Antibody contacts on the Rep endonuclease domain of Sugarcane streak virus

The surface covered by this antibody Fv is rich in basic residues and spans a helix, an adjoining strand and loop, and the N-terminal segment of the target. That target is the endonuclease domain of Replication-associated protein A from Sugarcane streak virus. All structures and effects on binding described here are computed predictions rather than measurements.

Target sequence: KHRNVNTFLTYSRCPLEPEAVGLHIWSLIAHWTPVYVLSVRETHEDGGYHIHVLAQSAKPVYTTDSGFFDIDGFHPNIQSAKSANKVRAYAMKNPVTYWERGTF

Starting design: VH: QVQLQQSGPRLVRPSQTLSLTCAISGDSISSDFAEWSWIRQSPSRGLEWLGRTYYISRFRNDYAVSVKSRITVNPDTSRNQFTLQLNSVTPEDTALYYCARDYFVPSPDAFDYWGQGTLVTVSS VL: QSALTQPASVSGSPGQSITISCTGTSSDIGEYYYVSWYQQHPDKAPKVLLYDNDKRASGVSSRFSGSKSGNTASLTISGLQAEDQADYHCSSYTDDDTWVFGGGTKLTVL

The predicted pose of the binder on its target:
């Protein structure tokens, strides 16, 4: 049996479209065999937009570049997650819009 | 710092309901990503995860298959605590019960805080 | 009946190194599963030592190290000390969002 690896990204105060972010992340992790990417826009308590990304890959994403996931100057909080189900539920709690690709 | 304080009766008769409470200080039961579990320990079974409660827009529960038909874990936000209820107990439920915290996002990927433990004996 | 298998006991002398193994099926402890280890002294709750296979919890001595290869995780304790005498438990988080534990290992320091 094979376990997929889950990466959870949060782009704070990010005006980009979920699709643009999601497609970029799918491309960035190509070397680690992307399985599923969900990109969700939500309104934060301070009125700004956040983008949450759940990215599943067949292999662990590894990089020495601290800006590897930066998009147009937006640097995300980068976390690993042991439960894809709970992260997906968290990201989708109050979506404004979202984009997804692959098989969850 | 986070502390988990357990309470509840130590003797329960067969067929009754085992009921334990875990009070949380230094954190909120509804904190993002936090999961609040019950784990028991016996000589024959070792450590055994029973179930948990966690908050994503509402409180949710996950239970181990072995006890799913008998277990309920109830959060109480007003008291910042959660309870274990295990119905229809038998002597096989005699164990040292712990509450513990982990996160579903990220480190440490482990139970980082544990309650002090409550030995519950199921006997007539 | 534990999902993960640990030796029931191990022993060593002060100053020596010992290794405790933790083995299961690929669905419980296979590739890209993360293992945590707990130390438990008598009459005390377990205390996390390692998480994510090889990362030490805050305040844990560098004498404790971990590794994982295939379906086997290992906890190594170097420079054994009397206070290391305790029970040691391994655990893994499964795809079903459940935790599985090893049966525990009693370490005796002679």
């Amino acid at each position: 049996k094979h376990r997929n690896v889950n990466t959870f990204l949060t782009y704070s105060r990010c005006p980009l479209e979920p699709e643009a972010v999601g497609l970029h992340i799918w491309s960035l992790i190509a070397h680690w065999t992307p399985v599923y990417v969900l990109s969700v826009r939500e309104t934060h308590e301070d009125g700004g937009y956040h983008i949450h990304v759940l990215a599943q890959s067949a292999k662990p994403v590894y990089t020495t570049d601290s800006g590897f996931f930066d998009i147009d100057g937006f640097h995300p909080n980068i976390q690993s997650a042991k439960s894809a189900n709970k992260v997906r539920a968290y990201a989708m709690k109050n979506p404004v819009t979202y984009w997804e690709r692959g098989t969850f | 710092q986070v502390q988990l304080q357990q309470s509840g009766p130590r003797l329960v008769r067969p067929s009754q309901t085992l009921s334990l409470t875990c009070a949380i200080s230094g954190d909120s039961i509804s904190s993002d990503f936090a999961e609040w579990s019950w784990i028991r320990q016996s000589p024959s079974r070792g450590l055994e995860w029973l179930g948990r409660t966690y908050y994503i827009s509402r409180f949710r529960n996950d239970y181990a298959v072995s006890v799913k038909s008998r277990i309920t874990v109830n959060p109480d936000t007003s008291r910042n605590q959660f309870t274990l209820q295990l119905n229809s107990v038998t002597p096989e439920d005699t164990a040292l019960y712990y509450c513990a915290r982990d996160y579903f996002v990220p480190s440490p990927d482990a139970f980082d805080y544990w309650g002090q433990g409550t030995l519950v004996t199921v006997s007539s | 009946q534990s999902a993960l298998t640990q030796p029931a006991s191990v022993s060593g002398s002060p100053g020596q190194s010992i290794t405790i193994s933790c083995t299961g099926t690929s669905s419980d402890i296979g590739e890209y599963y993360y293992v945590s280890w707990y130390q438990q002294h008598p009459d005390k709750a377990p205390k996390v030592l390692l998480y994510d296979n090889d990362k030490r919890a805050s305040g844990v001595s560098s004498r404790f190290s971990g590794s994982k290869s295939g379906n086997t995780a290992s906890l190594t304790i170097s420079g054994l000390q009397a206070e290391d005498q305790a029970d040691y438990h391994c655990s893994s988080y499964t795809d079903d969002d459940t935790w599985v534990f090893g049966g525990g290992t009693k370490l005796t320091v002679l």

Heavy- and light-chain residues carry the prefixes H: and L: and are numbered sequentially along each chain; target residues have no prefix. Initially, H:Asp32 and H:Phe33 lie against Tyr90 in the helix. Lys86 forms salt bridges with H:Glu35 and H:Asp62, and Lys82 with H:Glu35, H:Asp102 and H:Asp109. CDR-H3 covers the strand around Gln79, while the light chain meets the N-terminal segment. Each variant is built from and compared with the reference, the best design so far.

1. L:E31D/L:D97E is neither favored nor disfavored by the calculation. In CDR-L3, the longer L:Glu97 keeps the hydrogen bond to Ser83, adds one to Asn85 and forms a salt bridge with Lys86. In CDR-L1, L:Asp31 only grazes Arg3. Heavy-chain packing against Phe8 and Val87 is lost, which may offset the polar gains.

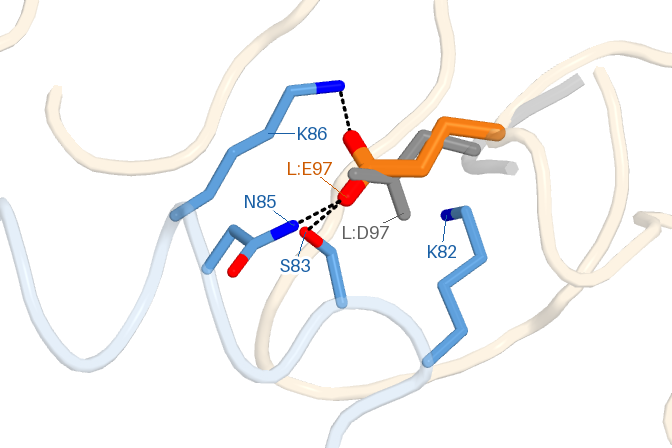
L:D97E beside Ser83, Asn85 and Lys86, with the old side chain gray, the new one orange and target residues blue. The close-ups each come from a single predicted structure, whose polar contacts are dashed; the text goes by what most predictions agree on, which may be fewer bonds.

2. L:E31S/L:Y32G, in CDR-L1, is disfavored. Glycine removes the ring that rests against His2, Val5, Lys59 and Pro60, although L:Tyr33 partly takes its place and L:Ser31 makes a main-chain hydrogen bond with Arg3. Some heavy-chain packing on Phe8 and Tyr90 also disappears, so the cost cannot be assigned simply to the missing ring.

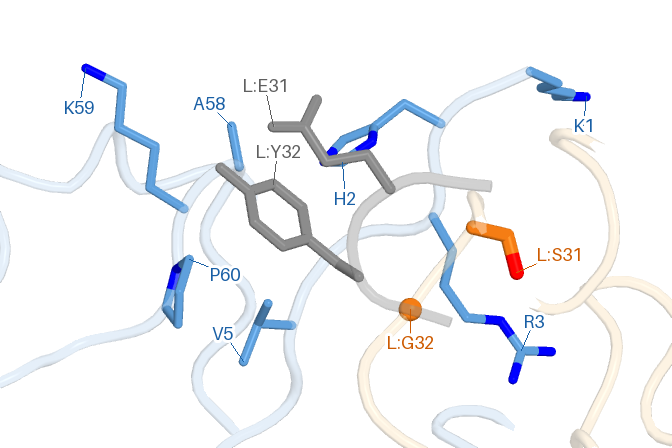
L:E31S/L:Y32G near His2, Arg3, Val5 and Pro60.

3. L:T94G/L:D97E leaves the prediction about level. Glycine gives up only a marginal CDR-L3 contact with Arg3, and L:Glu97 again reaches Lys86 while holding Ser83. Elsewhere L:Tyr32 gains a hydrogen bond to His2 but leaves Val5 and Lys59, so gains and losses may cancel.

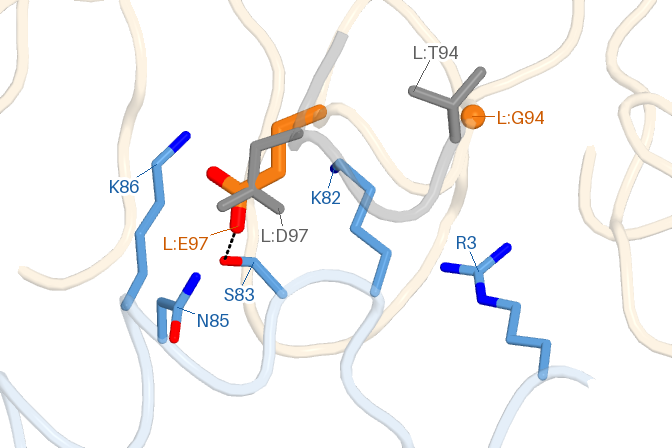
L:T94G/L:D97E with Arg3, Ser83 and Lys86.

4. H:P106G/L:D97E is favored by the calculation and becomes the reference. In CDR-H3, proline's packing against Gln79 gives way to a main-chain hydrogen bond between H:Gly106 and Ser80. Glycine has the amide hydrogen and flexibility that proline lacks, which plausibly suits pairing with a strand. L:Glu97 engages Ser83, Asn85 and Lys86. It brings no net gain with its earlier partners, but neither edit is tested alone, so the credit belongs to the pair.

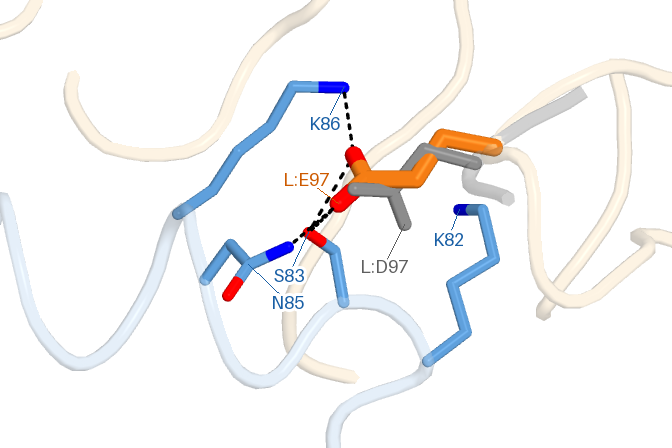
L:D97E among Lys82, Ser83, Asn85 and Lys86.

5. With H:P108L/L:Y32D, the calculation disfavors the variant. L:Asp32 merely brushes Arg3, where tyrosine covers the patch around Val5 and Pro60, and L:Glu97 loses its bond to Asn85. Neither proline nor leucine at H:108 makes a lasting target contact, so any effect there is probably indirect, through the shape of CDR-H3.

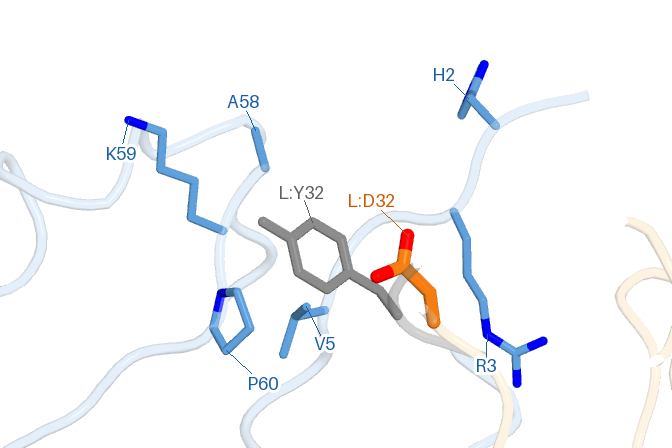
L:Y32D facing His2, Arg3, Val5 and Pro60.

6. H:Y54W/L:Y32S makes no appreciable difference. In CDR-H2, tryptophan lies along Lys86 as tyrosine does. L:Ser32 gives up the aromatic packing around Pro60, while hydrogen bonds appear from H:Asp109 to Ser80 and from L:Glu31 to the Lys1 backbone. The ring at L:32 thus seems dispensable in some combinations.

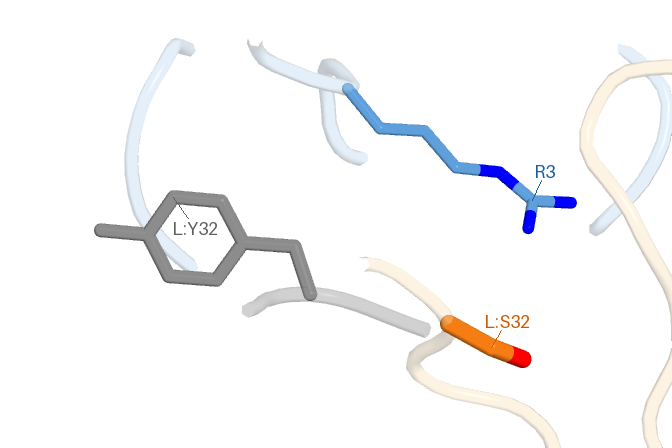
L:Y32S near Arg3, with the old binder superimposed on the new pose.

7. H:D32Y/L:E97L is strongly disfavored by the calculation. The edits remove the CDR-H1 carboxylate that hydrogen-bonds to Tyr90 and the CDR-L3 carboxylate that engages Ser83, Asn85 and Lys86. The Fv can no longer be placed reliably, so its new contacts are unknown. Lost polar complementarity is a reasonable explanation, though the share of each edit is unresolved.

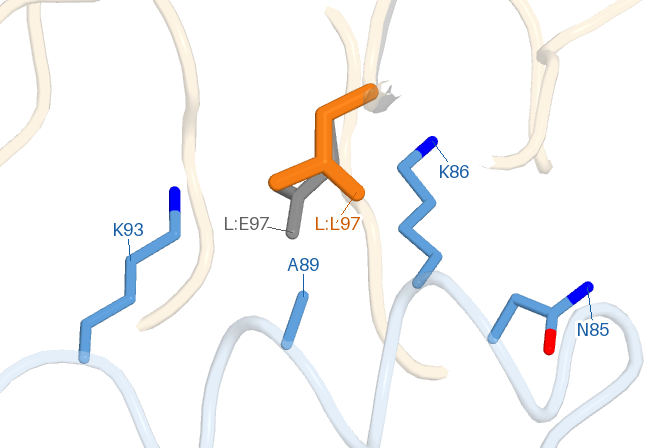
L:E97L with Asn85, Lys86, Ala89 and Lys93, the old binder overlaid on the new pose.

8. L:K55E/L:E97T is disfavored. L:Glu55 gives a previously unengaged CDR-L2 position a salt bridge to Lys1, but the short, neutral L:Thr97 loses Ser83, Asn85 and Lys86. The bridge from L:Asp95 to Arg3 also breaks. A new charge pair at the N-terminus apparently does not repay these losses.

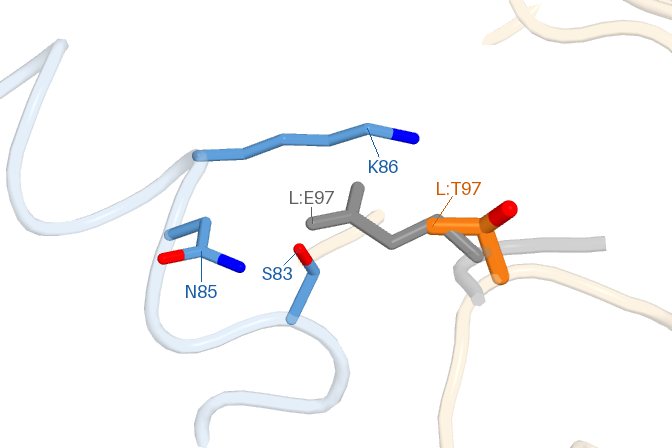
L:E97T beside Ser83, Asn85 and Lys86.

9. H:D109G/L:Y32G is slightly favored, and both edits pass into the reference. CDR-H3 surrenders the salt bridge from H:Asp109 to Lys82, while L:Gly32 exchanges ring packing for a backbone hydrogen bond to Arg3. L:Asp52 now bonds to Ser80, and H:Val105 meets Ala81. Smaller residues may let the loops settle against the strand, although variant 2 shows that L:Y32G does not guarantee a gain.

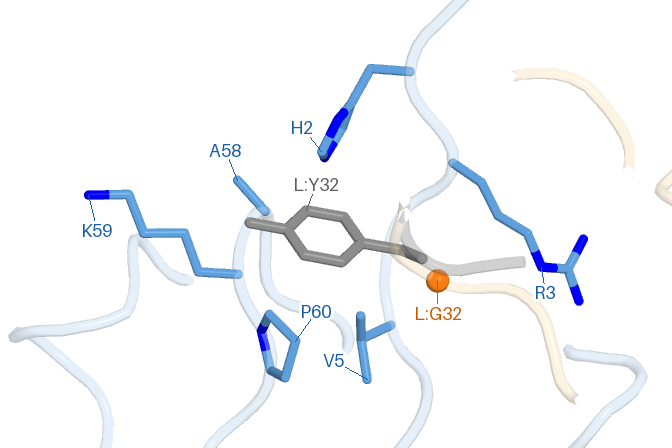
L:Y32G with His2, Arg3, Val5 and Pro60.

10. For L:G32D/L:D95N, the calculation favors the reference. L:Asp32 loses the backbone bond to Arg3 and only skims Pro60, while neutral L:Asn95 in CDR-L3 cannot keep the salt bridge to that arginine. New contacts with Lys1 and Asn4 seem insufficient to compensate, particularly as light-chain hydrogen bonds to Ser80 and Lys86 also go.

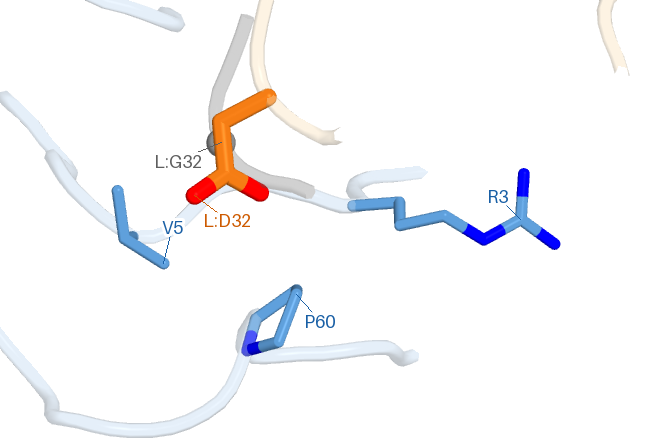
L:G32D near Arg3, Val5 and Pro60.

11. H:E35R/L:G32P is heavily disfavored, and no dependable binding geometry emerges. Arginine replaces the CDR-H1 glutamate paired with Lys86 and would be expected to repel this basic surface. Proline restricts a CDR-L1 backbone that otherwise bonds to Arg3. Either change, or both, could be responsible.

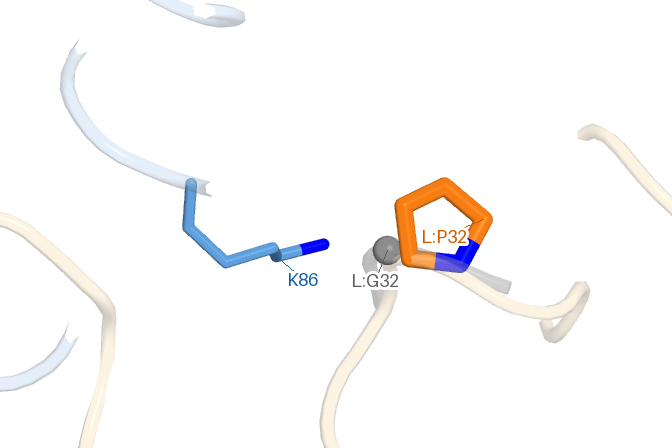
L:G32P and Lys86, with the old binder superimposed on the new pose.

12. H:D32F/L:T94D is disfavored by a wide margin. H:Phe32 scarcely reaches Tyr90, losing both the hydrogen bond and the packing of aspartate, whereas L:94 remains at the fringe of Arg3. Together with variant 7, this suggests that a small polar acceptor suits H:32 better than an aromatic ring, although both variants carry another edit.

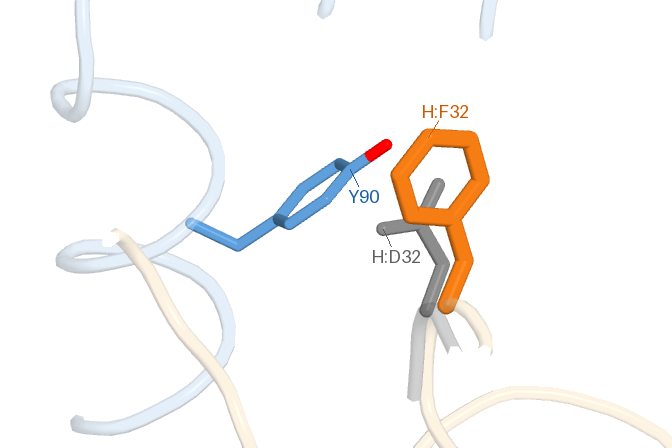
H:D32F beside Tyr90.

13. H:Y54T/L:D52S is slightly disfavored by the calculation. H:Thr54 still rests against Lys86, but L:Ser52 in CDR-L2 no longer hydrogen-bonds to Ser80, and L:Tyr93 loses its bond to Lys86. A regained salt bridge from H:Glu35 to Lys82 and a bond from L:Tyr34 to the Ala81 backbone may limit the cost.

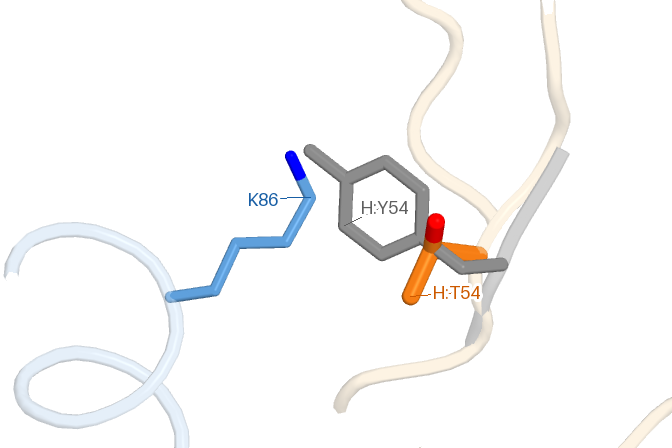
H:Y54T against Lys86.

14. L:Y34I/L:D95N is disfavored. In CDR-L1, isoleucine contacts Lys82 where tyrosine lies against Ser80. As in variant 10, L:Asn95 forfeits the salt bridge to Arg3, and light-chain bonds to Ser80 and Lys86 vanish. The recurrence suggests a role for the charge at L:95 without isolating it.

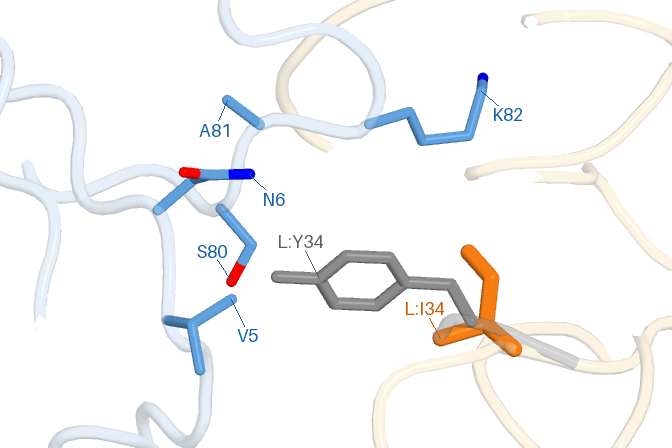
L:Y34I near Ser80, Ala81 and Lys82.

15. H:G109D/L:W99E is essentially neutral in the calculation. H:Asp109 lies against Lys82 and makes a backbone hydrogen bond to it, while L:Glu99 in CDR-L3 replaces tryptophan packing with a salt bridge to the same lysine. These gains may be offset along CDR-H3, where H:Gly106 loses its bond to Ser80 and H:Val105 leaves Phe8 and Val87.

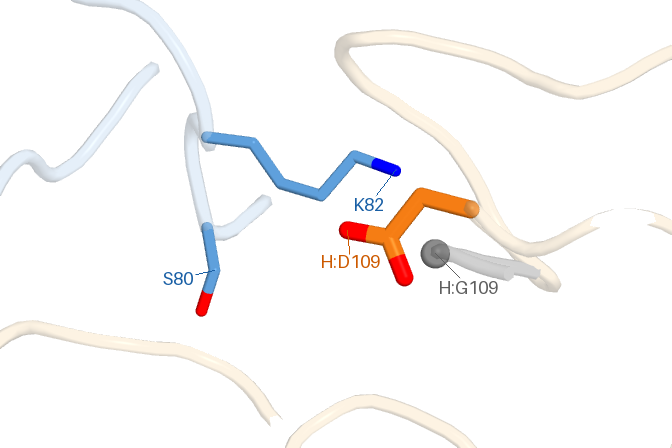
H:G109D with Ser80 and Lys82.

16. L:E31D/L:Y34D is mildly disfavored. L:Asp31 turns a glancing contact into a salt bridge with Arg3, and L:Asp34 trades packing against Ser80 for a hydrogen bond to Asn4. However, L:Tyr33 leaves Arg3, and the bonds from L:Asp52 to Ser80 and L:Tyr93 to Lys86 are lost. These mixed changes do not clearly explain the result.

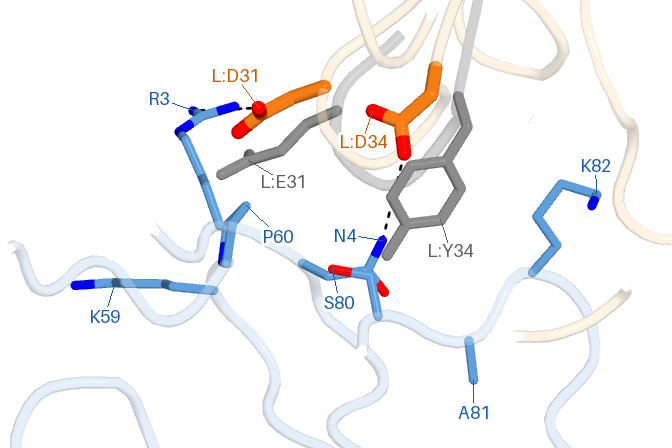
L:E31D/L:Y34D with Arg3, Asn4, Ser80 and Lys82.

17. L:G32D/L:E97D comes out about even with the reference, which is retained. L:Asp32 exchanges the backbone bond to Arg3 for a hydrogen bond to His2 and contact with Val5 and Pro60. The shorter L:Asp97 holds Ser83 and touches Lys86 without a salt bridge. Gains in one loop may balance losses in the other.

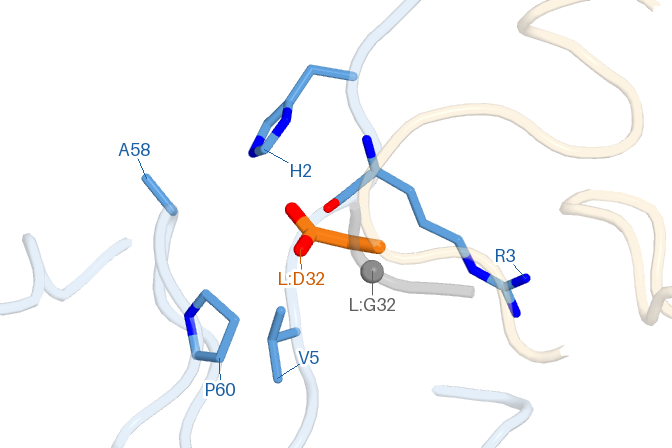
L:G32D among His2, Arg3, Val5 and Pro60.

18. L:Y34D/L:W99Q is slightly favored by the calculation and becomes the reference. L:Gln99 withdraws from Lys82, and position L:34 shifts its contact from Ser80 to that lysine. H:Phe104 gains a main-chain hydrogen bond with Ser83 and packing against Tyr90. Removing tryptophan may open access to Lys82, since L:Asp34 meets Asn4 instead in variant 16, but the contributions are not separated.

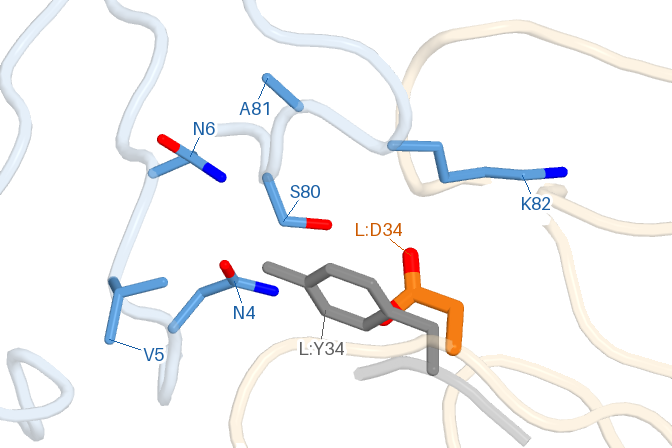
L:Y34D near Asn4, Ser80, Ala81 and Lys82.

The best design overall is variant 18, which carries H:P106G/H:D109G/L:Y32G/L:Y34D/L:D97E/L:W99Q. The calculation strongly favors it over the starting design, and its interface is predicted with confidence.

Final design: VH: QVQLQQSGPRLVRPSQTLSLTCAISGDSISSDFAEWSWIRQSPSRGLEWLGRTYYISRFRNDYAVSVKSRITVNPDTSRNQFTLQLNSVTPEDTALYYCARDYFVGSPGAFDYWGQGTLVTVSS VL: QSALTQPASVSGSPGQSITISCTGTSSDIGEGYDVSWYQQHPDKAPKVLLYDNDKRASGVSSRFSGSKSGNTASLTISGLQAEDQADYHCSSYTDDETQVFGGGTKLTVL

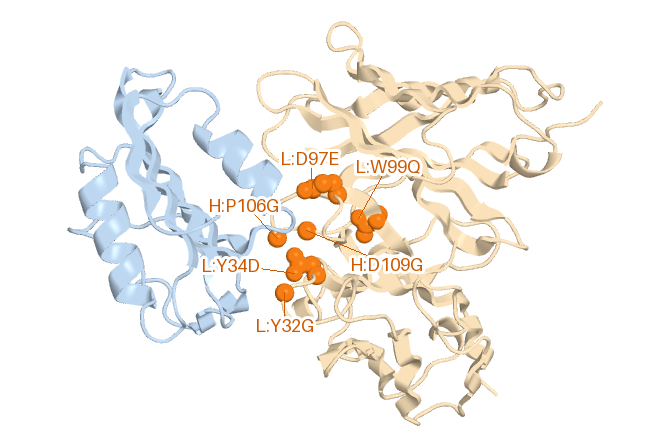
The whole final complex, with the target pale blue, the binder pale orange and side chains that differ from the start as orange spheres.

On this target, the predictions favor a binder that surrounds Lys82 and Lys86 with acidic groups and pairs its backbone with the stretch from Ser80 to Ser83. H:Asp102 serves Lys82, with L:Asp34 alongside, while H:Glu35, H:Asp62 and L:Glu97 serve Lys86. Glutamate at L:97 also reaches Ser83 and Asn85, though aspartate is tolerated. The backbone pairing comes from H:Phe104 and a flexible H:Gly106. Hydrophobic side chains at H:33, H:56 and H:104 cover the helix, a ring at H:54 lies along Lys86, and the small, polar H:Asp32 holds Tyr90. Smaller residues at H:109, L:32, L:34 and L:99 are favored only in particular combinations.

Because every variant pairs its edits, the cautions remain inferences. The predictions argue against an aromatic residue at H:32, a positive charge at H:35, proline at L:32, and loss of the acid at L:95 or L:97. Added salt bridges to Lys1 or Arg3 do not ensure better predicted binding, and are best not pursued at the expense of contacts from Ser80 to Tyr90.